The surface this antibody covers on ClpS, the ATP-dependent Clp protease adapter protein from an Acidobacteriota bacterium, is built from helices and their neighbouring loops. It mixes exposed methionines and aromatic rings with charged side chains and accessible backbone.

The target sequence: MVVLLNDDYTTMDFVIRVLETVFQKSPVEAYRVMMHVHVNGRGIAGVYPFEIAETKVDTVATMARDEGFPLKATIEES

The starting antibody Fv: VH: EVQLQQSGAELVKPGASVKLSCTASGFTLKRFIIHWVKQRPEQGLEWIGRILPIFGRTKYDPKFQGKATITADTSSNSAYLQLSSLTSEDTAVYYCSRSDKFYPFDYWGQGTLVTVSA VL: DIQMTQSPSSLSASLGGKVTITCKASQDIYFLLAWYQHKPGKGPRLLIHYAFSLLPGIPSRFSGSGSGRDYSFSISNLEPEDIATYYCLQSWRGLTFGGGTKLEIK

The two are predicted to dock like this:
Amino acid sequence: MVVLLNDDYTTMDFVIRVLETVFQKSPVEAYRVMMHVHVNGRGIAGVYPFEIAETKVDTVATMARDEGFPLKATIEES
Amino acid sequence: EVQLQQSGAELVKPGASVKLSCTASGFTLKRFIIHWVKQRPEQGLEWIGRILPIFGRTKYDPKFQGKATITADTSSNSAYLQLSSLTSEDTAVYYCSRSDKFYPFDYWGQGTLVTVSA
Amino acid sequence: DIQMTQSPSSLSASLGGKVTITCKASQDIYFLLAWYQHKPGKGPRLLIHYAFSLLPGIPSRFSGSGSGRDYSFSISNLEPEDIATYYCLQSWRGLTFGGGTKLEIK
């Protein structure tokens, strides 16, 4: 599992962009996952083979750094 | 009450620099994103850039790279826009605005008129 | 860069009528579009975010719709207080305002 972690600074718009571009969510699904992360402190962005999950976590980190946001993603076993 | 109070109007010569200020009251600057926006008559609104004051991280529209410098001072609860190498195209009203997590540009300052005139 | 084309640049309408303003993006922006009302002497006021969600306290006579590259904003039952310039804003990549629409009530 790739899990997104909530923070107080990353905008909704950026989280939605990450979910749509990195995790292939539809706009409706991206909004729902974003709200889940906000309400619960964390949310599942998707389930992938480990090497694919690592690439997605790295992509999230790169995108967040380029925008100046502290958004983090982690890998958790299901 | 959430307010963003901007510094007063500026009349400046071409080639000079100017530094505009934006002071927050009713909220702590470091918990928000602060943007600067340019409005010329009949040109509408142009995003200049933003700062995340808690991290000191900025991002600019490419059109304003090298023209604009955005800084913040969390101890004085203020953000600043510096414009360099002024030309007549820089004559505009400049707004500061905040964004929170969900609502972009939810509160705006009153605007600061900068007039660049020989 | 994402270009935002807002139409019309100005319009005039009657009290109690309905107006529709459009914004077209140069690429898909996936509902990351907001609508602002700007009156002289004040900073802009956010009305709608995520293409269709009204902010708290905004009357339901304001509405937004659209998808992909094409978005619309409507005001029904026009009131004198609606005289303003309206802007869209895309936030998919960077931040780009539309050119604005000046609304007058005749």

Numbering runs sequentially along each chain. Antibody residues are always marked heavy or light, and unmarked residues belong to the target. The heavy chain meets the target loops around Y9 and F69, along with helical residues such as M12, H38 and E67. The light chain lies along the helical surface from M12 to Y31.

Every structure here is computed, and every statement about binding comes from a prediction of the interface rather than a measurement. Each design is built on, and compared with, the template, meaning the best design so far.

Is heavy I33T + heavy F55Y + heavy F102R + light Y50N expected to keep, gain or lose binding? It is likely to lose a great deal. No reliable pose emerges, so only the old contacts can guide us. Heavy I33 grazes Y9, T11 and F69, and heavy F55 rests on Y9 and P70. Heavy F102, in CDR-H3, sits against M12, M34, M35 and H38, while light Y50, in CDR-L2, covers M12, I16 and Y31. Putting a charge and a small amide on these largely nonpolar surfaces is plausibly costly, though no single change can be blamed.

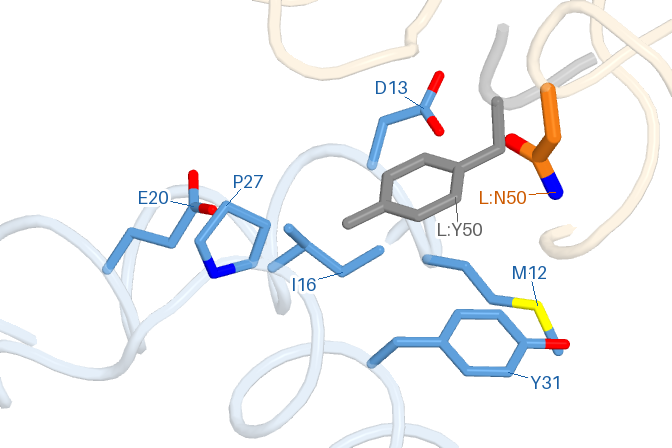
Light Y50N beside target M12, D13, I16, E20, P27 and Y31, with the old side chain gray, the new one orange and target residues blue. These views use one predicted model apiece and draw its polar contacts as dashes; the description keeps to bonds found in a majority of the models.

What does light S91A do to the interaction? Nothing notable; it is predicted to hold. The CDR-L3 serine touches D13 and hydrogen-bonds to it, whereas alanine only touches it. That bond apparently adds little on its own, and the template stays.

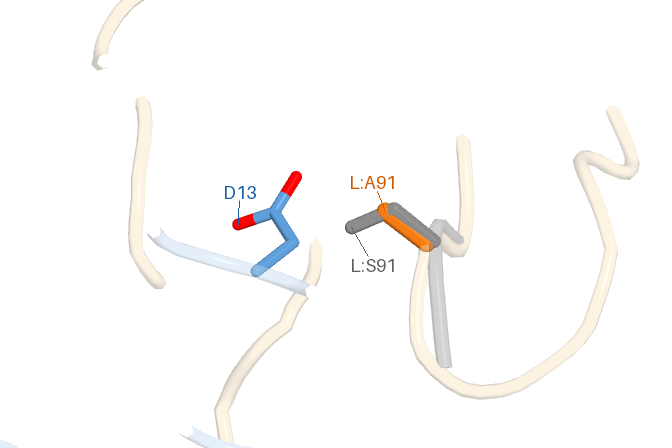
Light S91A next to target D13.

How does light Y30W alter the interaction? The prediction leaves it essentially unaltered. The CDR-L1 tyrosine lies against E20, and tryptophan only brushes it. Ring contact with this acidic side chain seems to matter little, and the change is not kept.

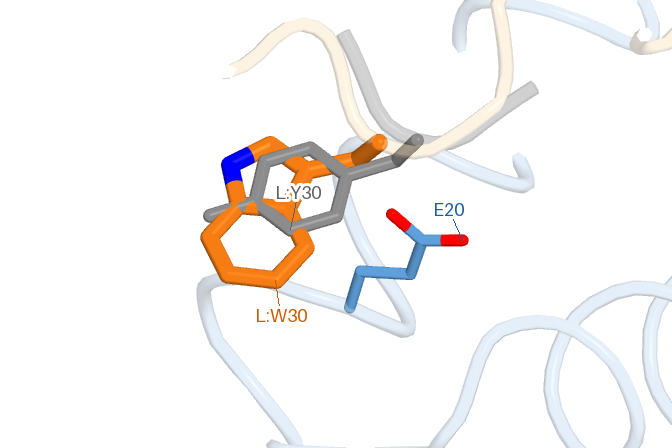
Light Y30W next to target E20.

Is heavy R31K + heavy I33G + heavy F102Y + light Y50A a stronger or weaker binder than the template? Much weaker, by prediction. Heavy position 31 skims Y9 either way, but heavy G33 and light A50 have no lasting contact with the target. Heavy Y102 gains a hydrogen bond to H38 and keeps M12, yet loses M34 and M35. The likely lesson is that one polar bond cannot repay so much lost nonpolar contact.

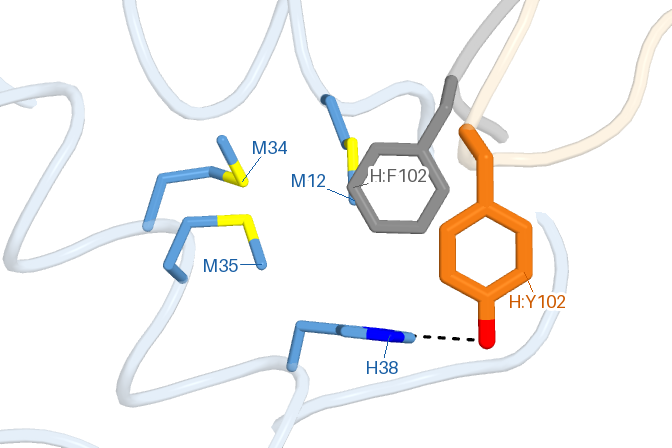
Heavy F102Y among target M12, M34, M35 and H38.

What consequence does heavy D100S have for binding? Hardly any is predicted. Aspartate and serine both just reach T11 from CDR-H3, so the negative charge appears dispensable. The template is unchanged.

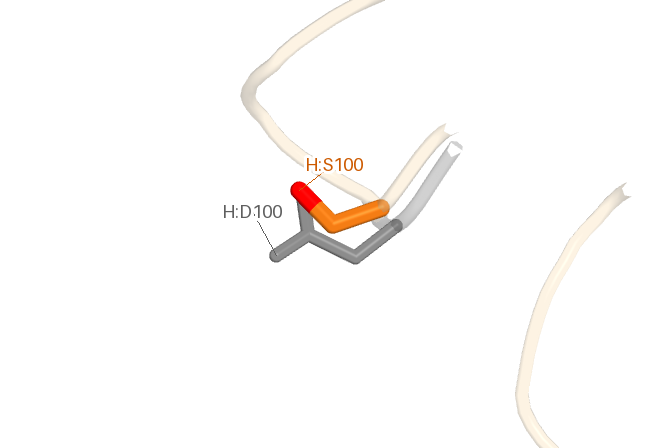
Heavy D100S, with no target residue near enough to draw.

Should we expect heavy R50Y + heavy L52S + heavy K101R + light R93Y to keep, gain or lose binding? We should expect a large loss. In CDR-H2, heavy Y50 still bonds to the E67 backbone but gives up arginine's salt bridge, and both it and heavy S52 lose F69. Heavy R101 keeps the lysine's bonds to N6 and the D7 and M12 backbone and adds contacts along D8 to T10, but drops the bond to H38. Light Y93 removes a positive charge near R17 while scarcely reaching it. Uncovering F69 and unpairing E67 may outweigh these gains.

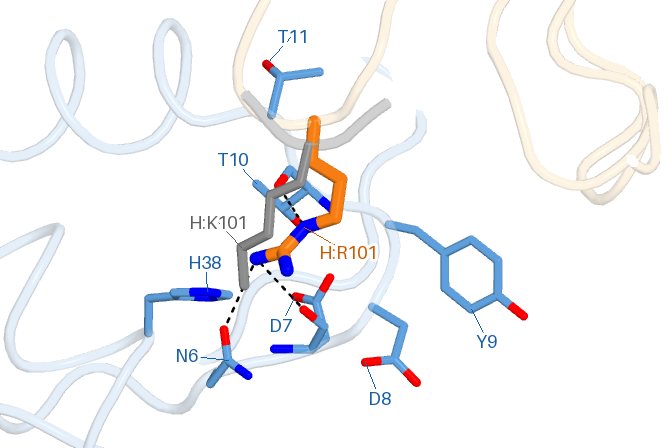
Heavy K101R with target N6, D7, D8, Y9, T10, T11 and H38.

What does heavy F55Y + light Y50W + light W92E + light R93E do to the interaction? It loosens it in the model. Heavy Y55 retains Y9 and P70, and light W50 retains the nonpolar contacts of tyrosine, though not its bond to the P27 backbone. Light E93 now touches R17. The likeliest liability is light E92 in CDR-L3: tryptophan spans R17, E20 and T21, whereas glutamate holds only R17 and brings a negative charge close to E20.

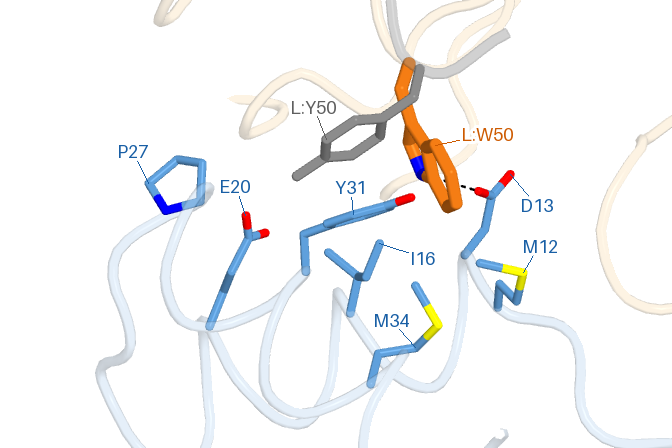
Light Y50W with target M12, D13, I16, E20, P27, Y31 and M34.

How does heavy K30S alter the interaction? It is predicted to stay about the same. This CDR-H1 position makes only glancing contact with Y9 as either residue, so there is little to gain or lose. We keep the template.

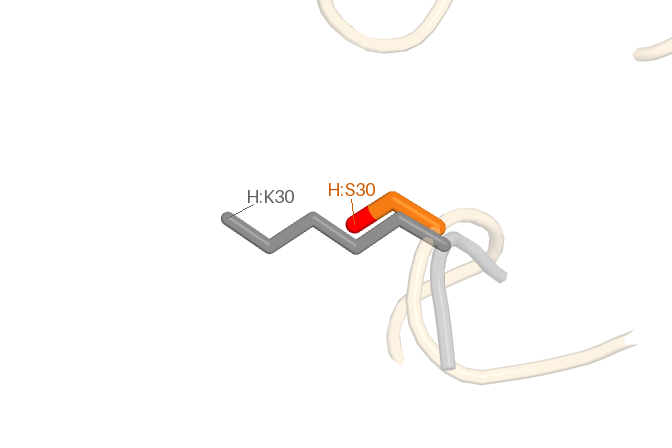
Heavy K30S, with no target residue within drawing range.

Is light S91T stronger or weaker than the template? Stronger, as modelled, and it becomes the new template. Threonine touches and hydrogen-bonds to D13 just as serine does, and light Y50 even loses its bond to the P27 backbone, so the contacts do not explain the gain. Since alanine was neutral, perhaps the branched side chain fills the space better or holds its hydroxyl more firmly.

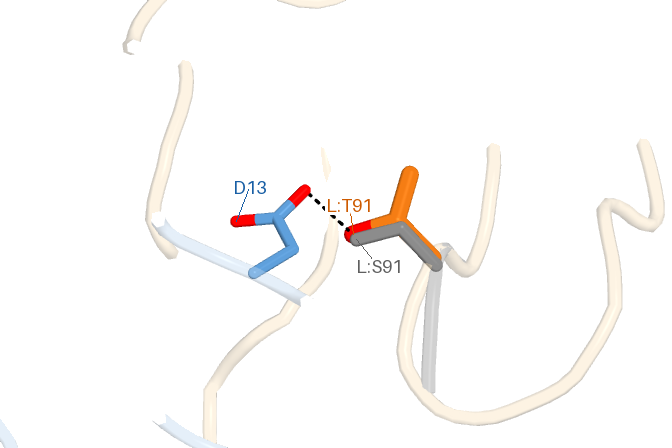
Light S91T beside target D13.

What consequence does heavy K30S + heavy I54H + light R93Y have for binding? Predicted binding becomes stronger, and all three enter the template. Heavy S30, neutral alone, remains peripheral. Heavy H54 in CDR-H2 replaces isoleucine against Y9, offering a ring to a ring. Light Y93 lies on R17, where arginine had set like charges together. Relieving that repulsion is an attractive explanation, but it is not isolated, and the same tyrosine did not rescue an earlier design.

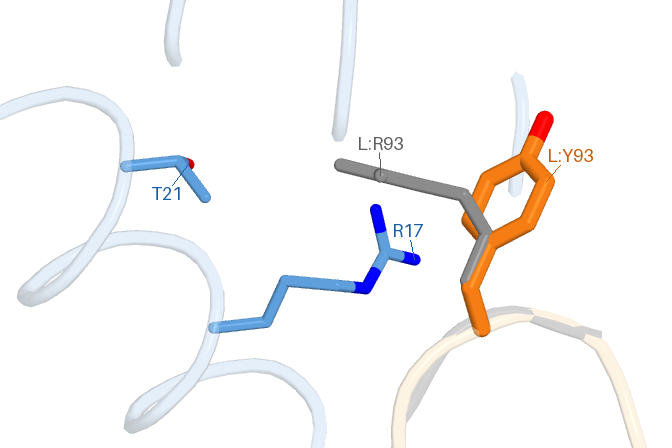
Light R93Y with target R17 and T21.

Is heavy T28L + heavy D100S + light Y30S + light F31W likely to keep, gain or lose binding? It is predicted to gain, and all four are carried forward. Heavy position 28 in CDR-H1 stays clear of the target, and heavy D100S was neutral alone. The visible differences lie in CDR-L1. Light S30 trades ring contact for a hydrogen bond to E20, and light W31 extends phenylalanine's contact with P27 to V28. A hydroxyl for the acid and a broader ring for the nonpolar patch make chemical sense, though we cannot divide the credit.

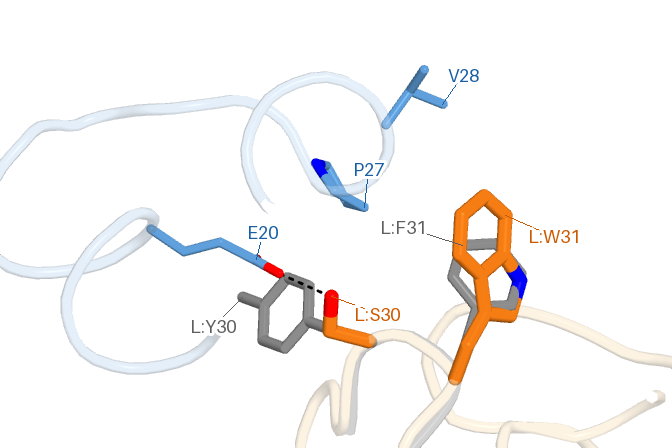
Light Y30S + light F31W with target E20, P27 and V28.

What does heavy F55L + light S30R + light W31F do to the interaction? It loosens it sharply in the prediction. Heavy L55 keeps P70 but loses Y9, light F31 gives V28 back, and light Y50 slips off M12. Light R30 forms a salt bridge with E20, yet an exposed ion pair competes with water and probably cannot make up for the lost packing.

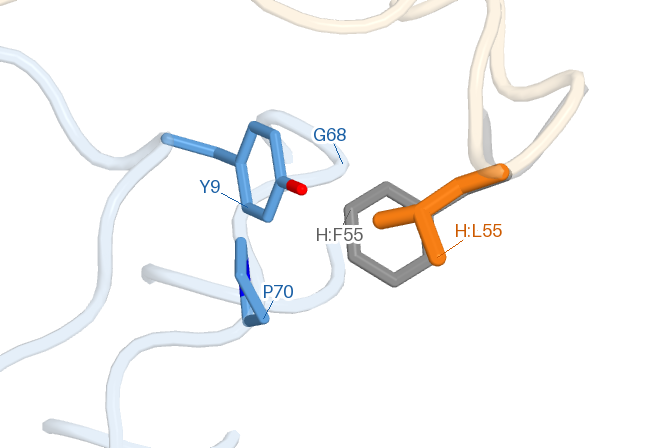
Heavy F55L with target Y9, G68 and P70.

How does heavy R57V + light Y50V + light W92E alter the interaction? The modelled interaction is diminished. Heavy V57 in CDR-H2 touches G68 but cannot make arginine's bond to its backbone. Light V50 hardly reaches M12 and Y31, which tyrosine covered. Light E92 again sheds tryptophan's contacts with E20 and T21 and puts acid near acid. Heavy K101 also loses its H38 bond, and new CDR-L1 contacts with P27 and Y31 apparently fall short of compensating.

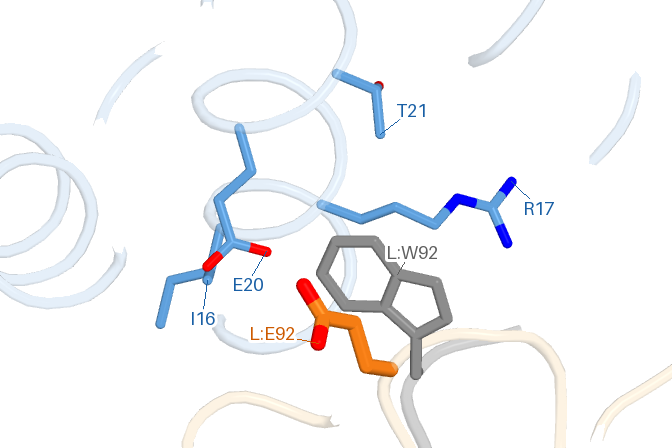
Light W92E with target I16, R17, E20 and T21.

Is heavy R57K + light S30L + light Y93F stronger or weaker than the template? Weaker, according to the prediction. Heavy K57 keeps the charge but loses the bond to the G68 backbone. Light L30 touches E20 without bonding to it, while light F93 rests on R17 as tyrosine does. Although nearby light residues gain some packing, the two missing hydrogen bonds are the plausible cost.

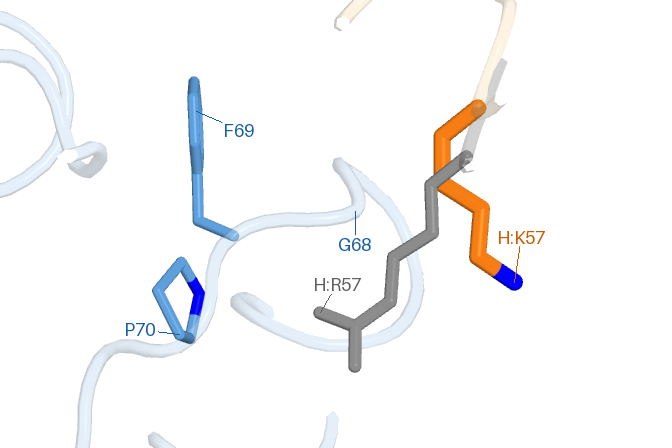
Heavy R57K with target G68, F69 and P70.

What consequence does heavy L52F + heavy K101L + light L32H have for binding? It is expected to become far weaker. Heavy F52 adds Y9 to its contact with F69, and light H32 in CDR-L1 adds a bond to D13 while keeping leucine's contacts with D13 and I16. Heavy L101, however, keeps the backbone bond to M12 and touches D8 and Y9, but forfeits lysine's bonds to N6, H38 and the D7 backbone. Leaving that polar cluster without a partner is the most likely cause.

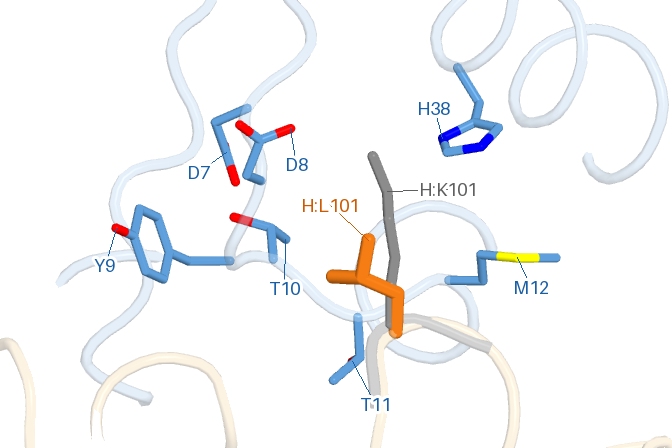
Heavy K101L with target D7, D8, Y9, T10, T11, M12 and H38.

Is heavy L52Y + heavy F55W + heavy R57L + light Y93E expected to keep, gain or lose binding? It is likely to lose some. The bulkier heavy Y52 and heavy W55 reach only what their predecessors did: F69 for the first, Y9 and P70 for the second. Light E93 gains a salt bridge with R17, but heavy L57 loses the G68 backbone bond. Every replacement of heavy R57 has lost that bond and fared worse, which suggests it matters, although other changes always came along.

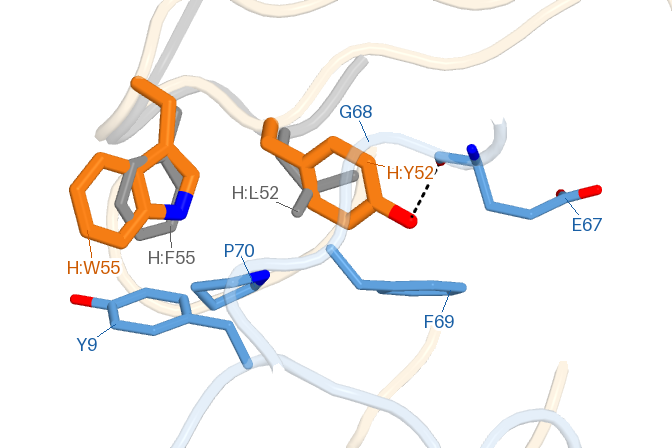
Heavy L52Y + heavy F55W with target Y9, E67, G68, F69 and P70.

What does light W92Y do to the interaction? Little; the computed interaction holds, and the template stays. Tyrosine keeps the backbone bond to R17 and the contacts with R17 and E20, exchanging T21 for a hydrogen bond to E20. Either ring seems to serve here.

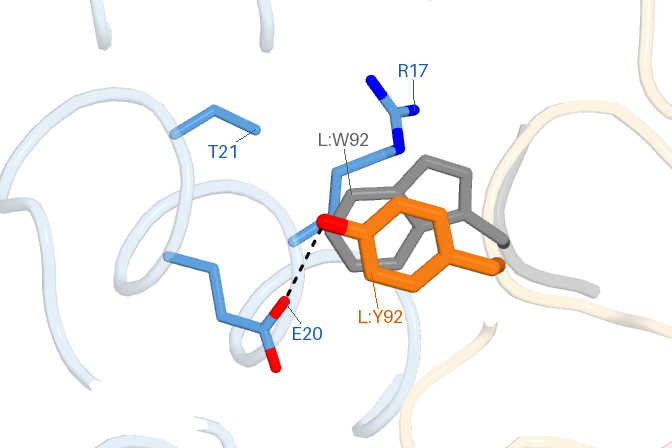
Light W92Y with target R17, E20 and T21.

The best design overall is therefore the standing template, carrying heavy T28L + heavy K30S + heavy I54H + heavy D100S + light Y30S + light F31W + light S91T + light R93Y. It is predicted to bind far better than the starting antibody, with a confidently modelled interface.

Its sequence: VH: EVQLQQSGAELVKPGASVKLSCTASGFLLSRFIIHWVKQRPEQGLEWIGRILPHFGRTKYDPKFQGKATITADTSSNSAYLQLSSLTSEDTAVYYCSRSSKFYPFDYWGQGTLVTVSA VL: DIQMTQSPSSLSASLGGKVTITCKASQDISWLLAWYQHKPGKGPRLLIHYAFSLLPGIPSRFSGSGSGRDYSFSISNLEPEDIATYYCLQTWYGLTFGGGTKLEIK

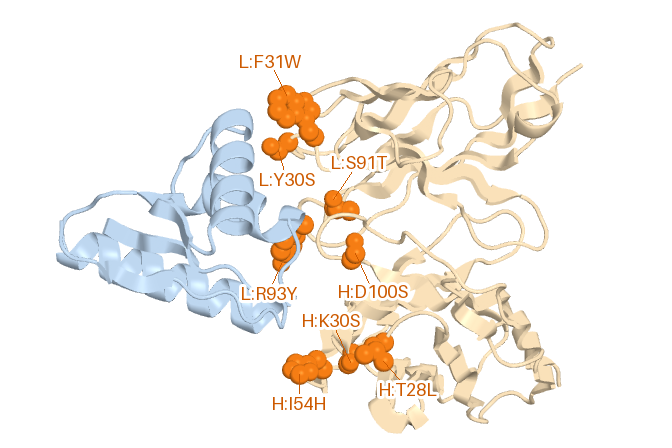
The final complex, with the target pale blue, the antibody pale orange and side chains that differ from the start as orange spheres.

So what does this target want from a binder? The predictions favor aromatic cover for its nonpolar surfaces: heavy F102 on M12, M34 and M35, light Y50 on M12 and Y31, heavy F55 on Y9 and P70, and light W31 on P27 and V28. They favor precise polar partners too: heavy K101 for N6, H38 and the D7 backbone, heavy R50 and heavy K59 for E67, and heavy R57 for the G68 backbone. F69 is best kept covered, as it is by heavy I33, heavy R50 and heavy L52.

Along the helix, the favored arrangement is light T91 at D13, light S30 at E20, tryptophan or tyrosine at light 92, and light Y93 against R17. Heavy positions 30 and 100 appear tolerant. The predictions argue against shrinking the central rings, putting leucine in the polar site of heavy K101, placing an acid beside E20, or counting on a new salt bridge to replace lost contacts. Most of these preferences are inferred from changes made together, and light S91T is the only predicted gain traced to a single change.